Designing a minibinder against a Microgastrinae lipocalin-domain protein

The target is a lipocalin/cytosolic fatty-acid binding domain-containing protein from Microgastrinae, and the sequence used may be just one domain of it. The binding site is formed by several loops and their neighboring strands.

Target sequence: MIENIIPRSSLWIILLFLYLCSCKCPLSGDDKDVDYHKMVGEWYVIAASPVRSKVGKCLHFNVVMNGTDSFAMNFTTTSAISNGRLLWRVNGKQSENETIATWQLNGSPRVQGPFLHKMLVVNYTQFCAMIVCTGPKSTMYRNSFGMIWSRQRYLPTKDLIYLKDEIARYVNKQEIVDVNNTCSGVSF

The starting binder, a helical protein of 64 residues: KYDIDAIDDMDEDELEEYMEKIDKEVKDPKYLAEIIRIEFLFQEGLISLENAKEELKELIKKIN

Structure prediction before any mutation:
């Protein structure tokens, strides 16, 4: 009997490991096509699903075009500890798959993309929700995380519940953290 | 002055607490922006614990 020679628990551990390693990332066809020209302008992060939950305050950015298929984000956040500011320019590029955008983070040699942004909901003038997945050879340590963006510093409760339910298909709903956007507005 | 040698033995919670101490104490805006970036990258899972340690040690060498 295979169980006496190779423990059945090893088989279940292997199957569980494969399940856990099969990234909670939207499959092709489960995400939306995105027109990145319509993503231009100001966005606020309203909620995200980071495990450690000490996301900075007023996570905010402005998307600009810097090429036919290239984008940049002028990203800012405020430390909840010191109220110090991080301003950070992030470059993005549309991948070969038009349903996936890839962003590259400048600054640290220990942080490299691609980071695969898979849109679940997109309303170019109001809000969007996405899952960010690890890409091939990226330095992204976690398999995926979710984000909810808004053109305004807030979302009505109905919209926030809807968007949280959308990303909860891929992340633990209890780990979704609201971003504190009560700081003085940061302009680009 | 910040102790570099202690960093290698820190777990995730200890490292995060140490970075928060530095965030609270550093006055120079340039170094403050760097510590906030390391905290953000680590909290978002964009770098591993070991890579966060290396980023922090490099920053501390500049501060000290």
């Amino acid at each position: 009997m295979i169980e006496n020679i190779i423990p059945r628990s090893s088989l279940w551990i292997i199957l569980l490991f494969l399940y856990l390693c099969s990234c909670k990332c939207p499959l092709s066809g489960d995400d939306k096509d995105v027109d990145y020209h319509k993503m231009v302008g100001e966005w606020y992060v309203i909620a995200a699903s980071p495990v450690r939950s000490k996301v900075g305050k007023c996570l905010h950015f402005n998307v600009v075009m810097n090429g036919t298929d290239s984008f940049a984000m002028n990203f800012t956040t405020t430390s909840a500890i010191s109220n110090g500011r991080l301003l950070w320019r992030v470059n993005g590029k549309q991948s070969e798959n038009e349903t996936i955008a890839t962003w590259q983070l400048n600054g640290s040699p220990r942080v490299q993309g691609p980071f695969l942004h898979k849109m679940l909901v997109v309303n170019y003038t109001q809000f969007c929700a996405m899952i960010v997945c690890t890409g091939p050879k990226s330095t992204m340590y976690r398999n995926s995380f979710g984000m909810i963006w808004s053109r305004q510093r807030y979302l009505p409760t109905k919209d926030l519940i809807y968007l949280k339910d959308e990303i909860a298909r891929y992340v633990n709903k209890q780990e979704i953290v609201d971003v504190n956007n009560t700081c003085s507005g940061v302009s680009f | 002055k910040y102790d570099i040698d202690a960093i290698d033995d820190m777990d995730e919670d200890e490292l995060e607490e140490y970075m928060e101490k530095i965030d609270k104490e550093v006055k120079d805006p340039k170094y403050l922006a760097e510590i906030i970036r390391i905290e953000f990258l680590f909290q978002e899972g964009l770098i591993s614990l070991e890579n966060a340690k290396e980023e922090l040690k490099e920053l501390i060498k500049k501060i000290n």

All structures and binding effects here are computed predictions, not experimental findings. Each variant carries mutations in the binder and is compared with the incumbent, the best design so far.

1. What happens on changing glutamine 43 to tyrosine? Gln43, in the binder's third helix, hydrogen-bonds to the backbone of target Lys54. The variant is a far better predicted binder and becomes the incumbent. Tyr43 lies against target Arg52 and Lys54, and its backbone hydrogen-bonds to those of Val51 and Arg52. The broad ring probably suits the long hydrocarbon stems of the two basic side chains.

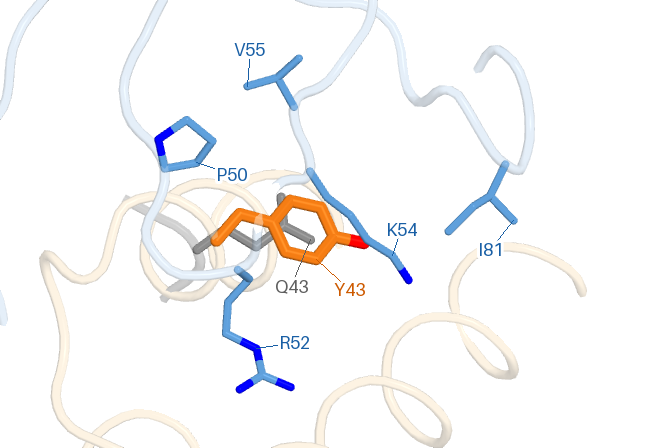
Glutamine 43 to tyrosine near target Arg52 and Lys54, with the old side chain gray, the new one orange and target residues blue. Here and below, any dashes link polar atoms that lie close in one sampled model; a bond that most other predictions lack is treated as absent in the text.

2. What about alanine 33 to glutamate together with tyrosine 43 to asparagine? Ala33, also in the third helix, only grazes target Arg85 and Leu86, while Tyr43 rests on Arg52 and Lys54. The calculation strongly disfavors the pair. Glu33 makes little contact, and Asn43 keeps target Arg52 but loses Val51 and Lys54. Losing the ring is a plausible cause, though the two mutations are not separated here.

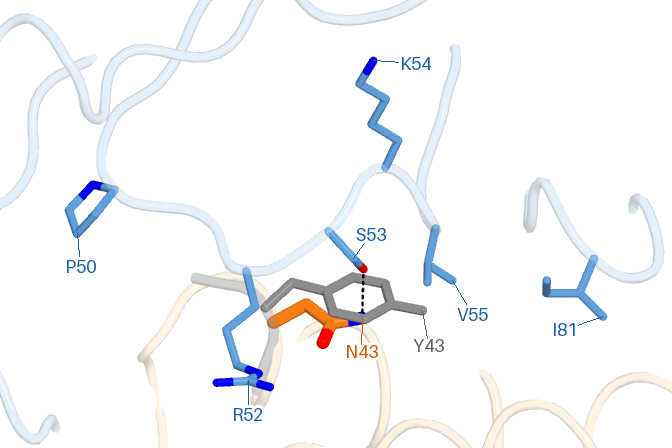
Tyrosine 43 to asparagine near target Pro50, Arg52 and Lys54.

3. How does leucine 41 to aspartate fare? Leu41, in the third helix, nestles against target Trp88 and Val111. This mutation is expected to hurt badly. Asp41 still meets Val111 but no longer reaches Trp88. A carboxylate in this nonpolar patch probably gives up water without finding a compensating partner.

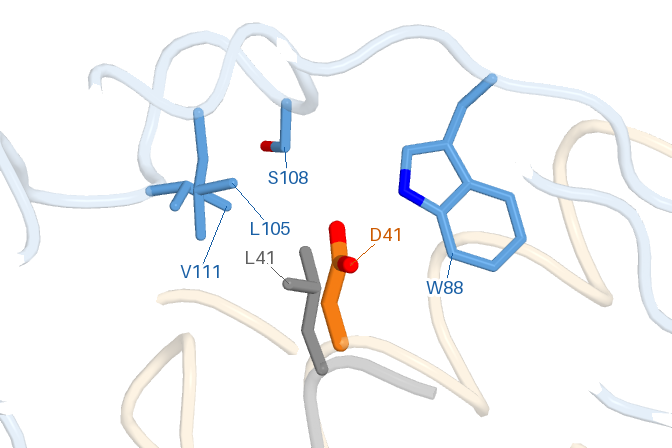
Leucine 41 to aspartate near target Trp88, Leu105 and Val111.

4. What follows from glutamate 16 to arginine? Glu16, in the second helix, forms salt bridges with target Arg52 and Lys54. The result is a much poorer predicted binder. Arg16 brings positive charge close to Arg52, the binder shifts, and its Asp13 also loses a salt bridge to that residue. Repulsion replacing attraction is the likely reason.

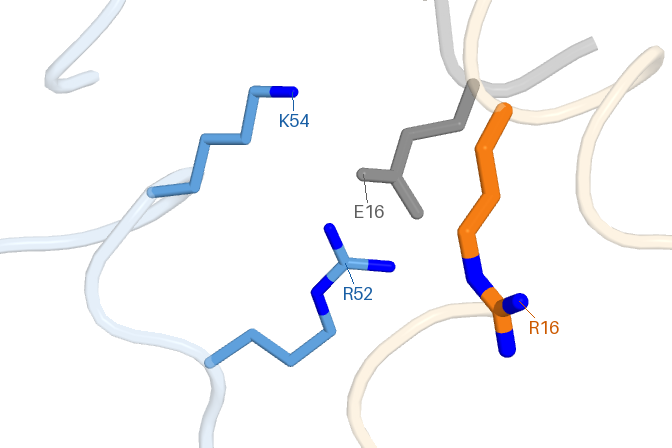
Glutamate 16 to arginine near target Arg52 and Lys54.

5. What does glutamate 55 to isoleucine do? Glu55, in the fourth helix, lies along target Pro109 and Arg110 and hydrogen-bonds to the arginine's backbone. The calculation disfavors this variant by a wide margin. Ile55 touches Arg110 but loses Pro109 and the hydrogen bond. A nonpolar, branched side chain seems a poor substitute for a long acid beside this basic loop.

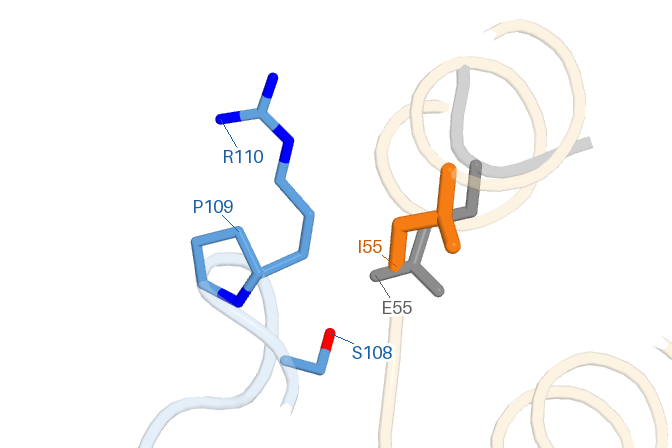
Glutamate 55 to isoleucine near target Ser108, Pro109 and Arg110.

6. What comes of phenylalanine 42 to tyrosine? Phe42, in the third helix, leans on target Arg52. Although only a hydroxyl is added, the mutation is expected to hurt greatly. Tyr42 hardly meets Arg52, while binder Gly45 gains a backbone hydrogen bond to target Tyr141. The hydroxyl may displace the ring, but the contacts do not account for so large an effect.

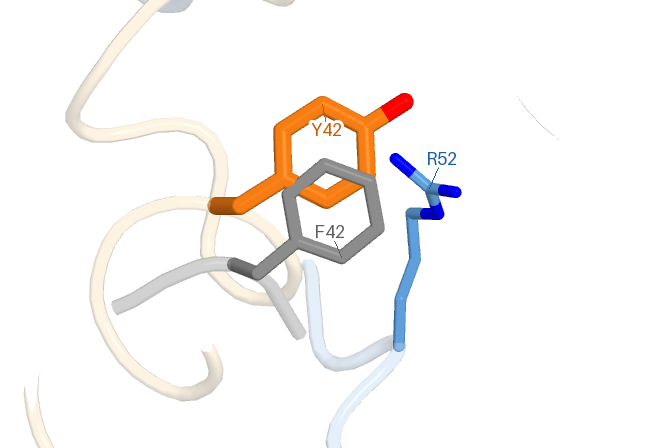
Phenylalanine 42 to tyrosine near target Arg52.

7. What is the effect of glutamate 39 to proline? Glu39 sits within the third helix and just brushes target Ile81. This variant is a far poorer predicted binder, and no reliable placement on the target emerges. Proline cannot donate a backbone hydrogen bond, so it probably distorts the helix that carries much of the interface.

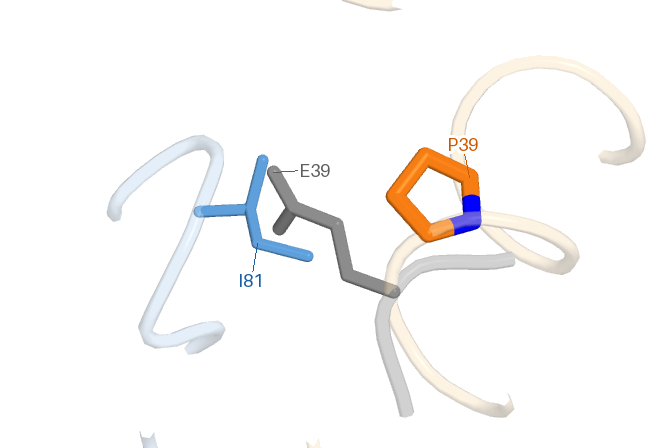
Glutamate 39 to proline near target Ile81.

8. How does the binder respond to glutamate 20 to isoleucine? Glu20, in the second helix, pairs its charge with target Lys54 and rests on Ile81. The mutation is heavily disfavored by the calculation. Ile20 retains the Ile81 contact but cannot form the salt bridge, suggesting that nonpolar contact alone is insufficient here.

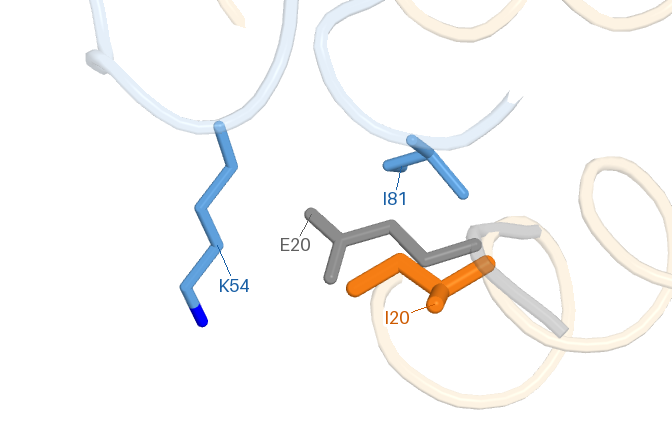
Glutamate 20 to isoleucine near target Lys54 and Ile81.

9. What about glutamate 16 to proline? Glu16 is the acid bridging target Arg52 and Lys54. Replacing it this way is expected to hurt considerably. Pro16 has no lasting target contact, and binder Asp13 again loses Arg52. Both replacements tried at 16 remove the acid, which points to the salt bridges, although proline may also disturb the helix.

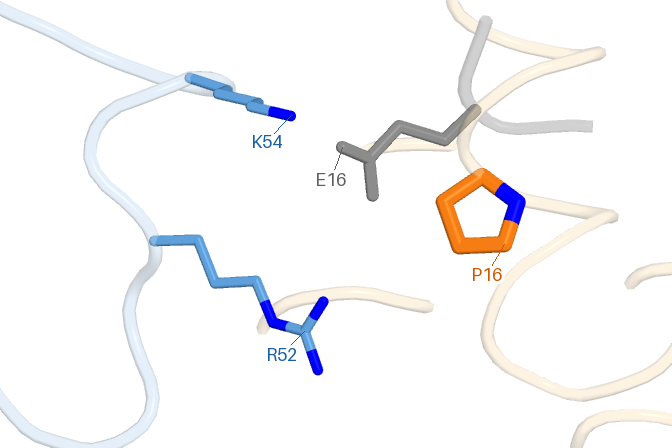
Glutamate 16 to proline near target Arg52 and Lys54.

10. What if glutamate 44 to arginine is combined with glutamate 55 to aspartate? Glu44, at the end of the third helix, touches target Pro50 and hydrogen-bonds through its backbone to Arg142. Glu55 contacts target Pro109 and Arg110. Together the mutations give a much poorer predicted binder. Arg44 only skims a largely nonpolar patch that includes target Pro50, Val51 and Val55. Asp55 forms a salt bridge with Arg110 but loses Pro109 and the backbone hydrogen bond. Either the misplaced positive charge or the shorter reach could be responsible.

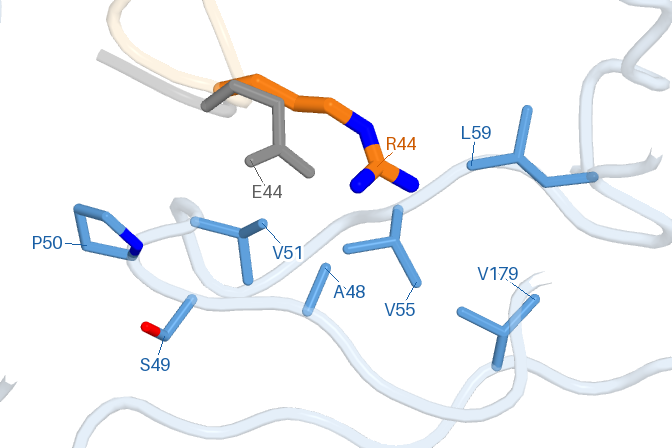
Glutamate 44 to arginine near target Ala48, Pro50, Val51 and Val55.

11. Where does arginine 37 to glutamine lead? Arg37, in the third helix, stretches across target Leu86 and Trp88. The calculation disfavors the change. Gln37 keeps Leu86 and meets Leu105 in place of Trp88, and binder Leu41 also loses Trp88. Arginine's longer side chain may cover this surface better.

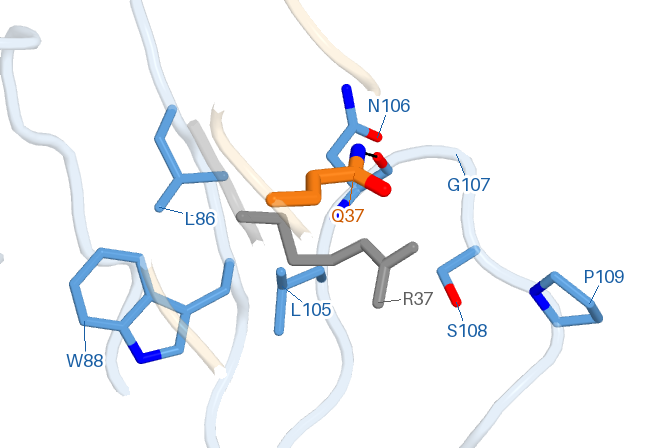
Arginine 37 to glutamine near target Leu86, Trp88 and Leu105.

12. How do lysine 24 to arginine and asparagine 51 to aspartate fare together? Lys24, in the second helix, touches target Ile81, and Asn51, in the fourth, touches target Arg110. The combination is expected to hurt. Arg24 stays on Ile81, but Asp51 finds no steady partner and the binder shifts. An acid near an arginine need not form a salt bridge, though neither mutation can be blamed individually.

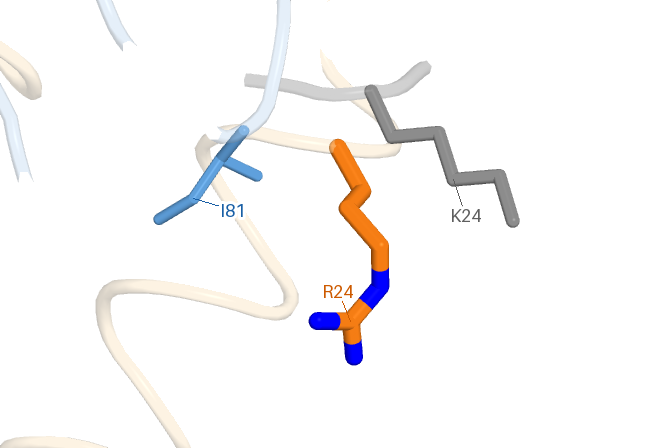
Lysine 24 to arginine near target Ile81.

13. What about alanine 33 to glutamate with asparagine 51 to aspartate? Ala33 is at the fringe of target Arg85 and Leu86, and Asn51 lies against Arg110. This variant is a poorer predicted binder. Glu33 now reaches target Leu86 and hydrogen-bonds to Asn106, while Asp51 again loses Arg110. That repeated loss casts suspicion on Asp51, but it is never tested alone.

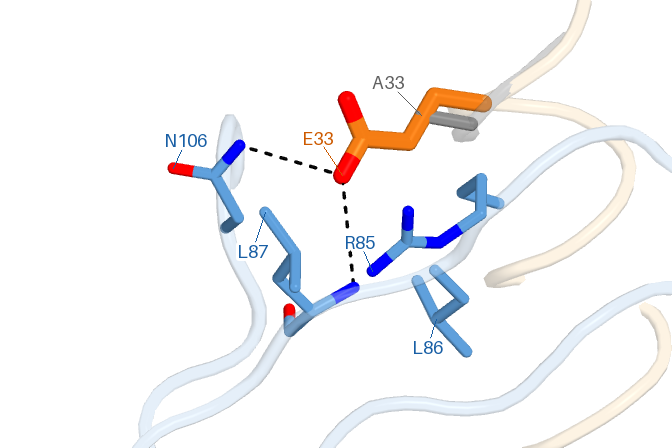
Alanine 33 to glutamate near target Arg85, Leu86 and Asn106.

14. What results from leucine 32 to arginine plus phenylalanine 42 to tyrosine? Leu32, early in the third helix, covers target Gly84, and Phe42 meets Arg52. The pair is strongly disfavored by the calculation, which cannot place the binder with confidence. Tyr42 is already very costly by itself, so the contribution of Arg32 is unknown.

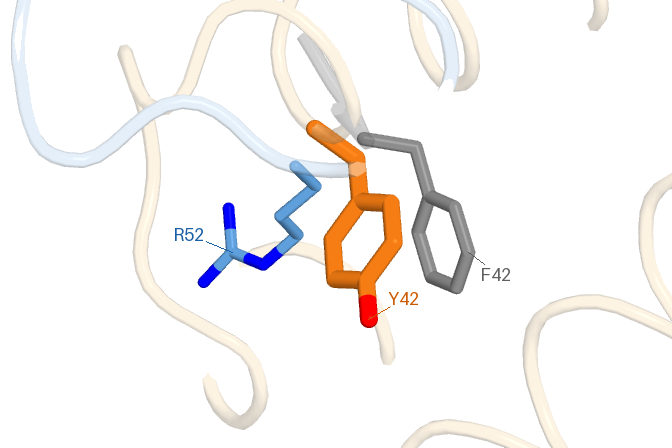
Phenylalanine 42 to tyrosine near target Arg52.

15. What happens with tyrosine 43 to methionine? Tyr43 contacts target Val51, Arg52 and Lys54. This mutation is expected to hurt a great deal. Met43 holds on to Arg52 only, and binder Glu16 loses its salt bridge to Lys54. With glutamine also well behind tyrosine, the ring's shape appears to matter, perhaps by holding Lys54 where the binder's acids can reach it.

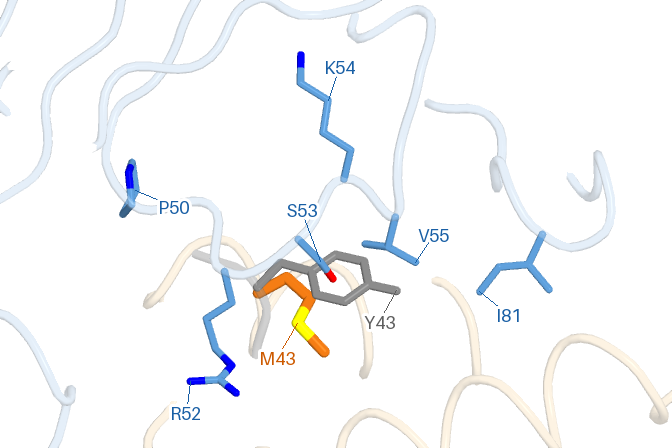
Tyrosine 43 to methionine near target Pro50, Arg52 and Lys54.

16. How about lysine 24 to valine with isoleucine 36 to tyrosine? Lys24 touches target Ile81, while Ile36, in the third helix, fits against target Ser79, Gly84, Arg85 and Leu86. The variant is a far poorer predicted binder, with no dependable binding arrangement. Tyrosine may be too bulky for that snug position, although Val24 could also contribute.

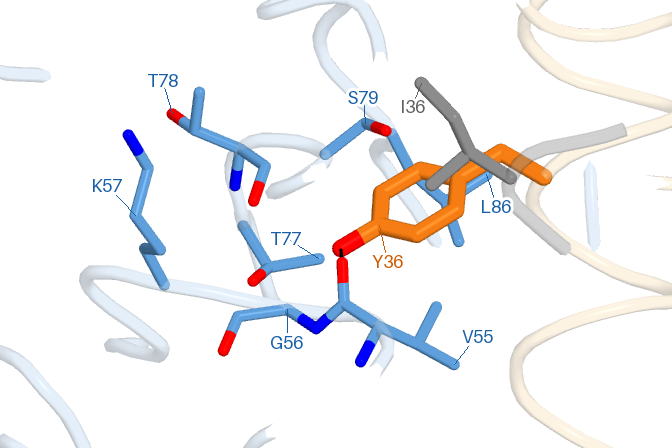
Isoleucine 36 to tyrosine near target Thr77, Ser79 and Leu86.

17. What do lysine 24 to arginine and glutamate 44 to methionine do together? Lys24 rests on target Ile81, and Glu44 contacts Pro50 and, through its backbone, Arg142. The calculation favors this variant, which becomes the incumbent. Arg24 keeps Ile81, while Met44 preserves the glutamate's contacts and adds target Phe145. A flexible nonpolar side chain plausibly suits this patch better than a charged one, but the gain belongs to the pair.

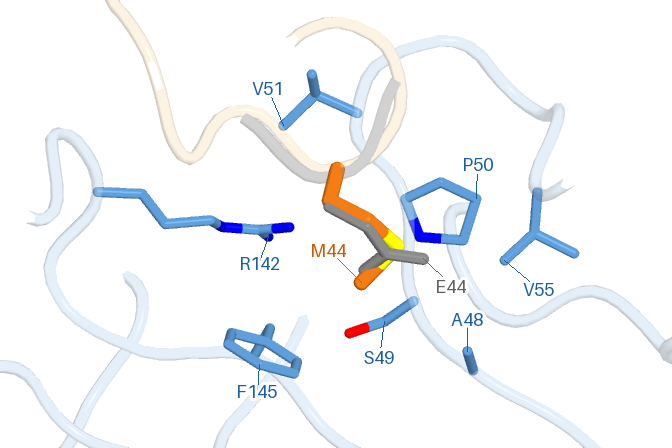
Glutamate 44 to methionine near target Pro50, Arg142 and Phe145.

18. What does glutamate 58 to aspartate change? Glu58, in the fourth helix, forms a salt bridge with target Arg110. Predicted binding is essentially unchanged, so the incumbent stays. Asp58 makes the same bridge, suggesting that either length of acid can reach.

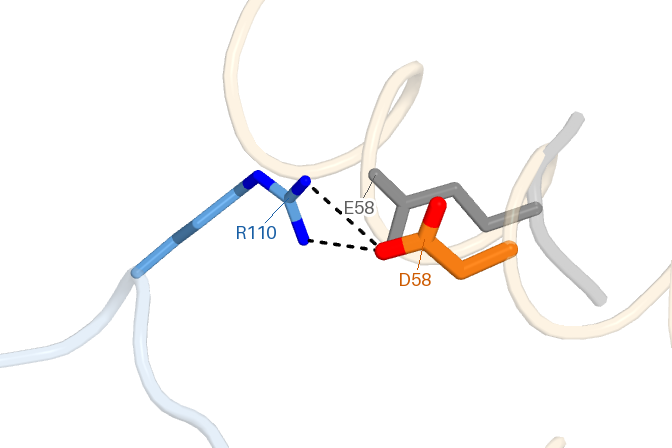
Glutamate 58 to aspartate near target Arg110.

The best design overall is variant 17, which carries Arg24, Tyr43 and Met44. It is a far better predicted binder than the start, and its interface is modelled with confidence.

Final sequence: KYDIDAIDDMDEDELEEYMEKIDREVKDPKYLAEIIRIEFLFYMGLISLENAKEELKELIKKIN

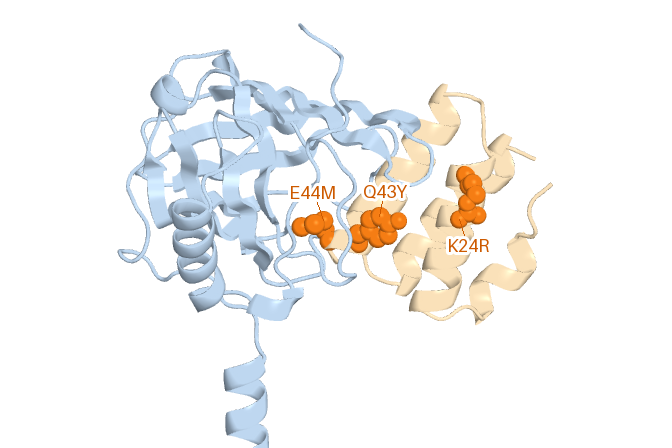
The final complex, with the target pale blue, the binder pale orange and the side chains that differ from the start as orange spheres.

What does this target want from a binder? The predictions favor an intact third helix with tyrosine at 43 against target Arg52 and Lys54, phenylalanine at 42 beside Arg52, and leucine at 41 by Val111. Arginine is preferred to glutamine at 37, over target Leu86. Methionine at 44, facing target Pro50 and Phe145, is favored in combination with arginine at 24. Isoleucine at 36 and asparagine at 51 look worth keeping, on evidence from paired mutations only.

On either side, the predictions favor acids facing the target's basic loops: glutamates at 16 and 20 for the Arg52 and Lys54 loop, and glutamate at 55 and either acid at 58 for Arg110. They argue against removing the acids at 16, 20 or 55, placing proline in the contacting helices, putting aspartate at 41, adding a hydroxyl at 42, or giving up the ring at 43.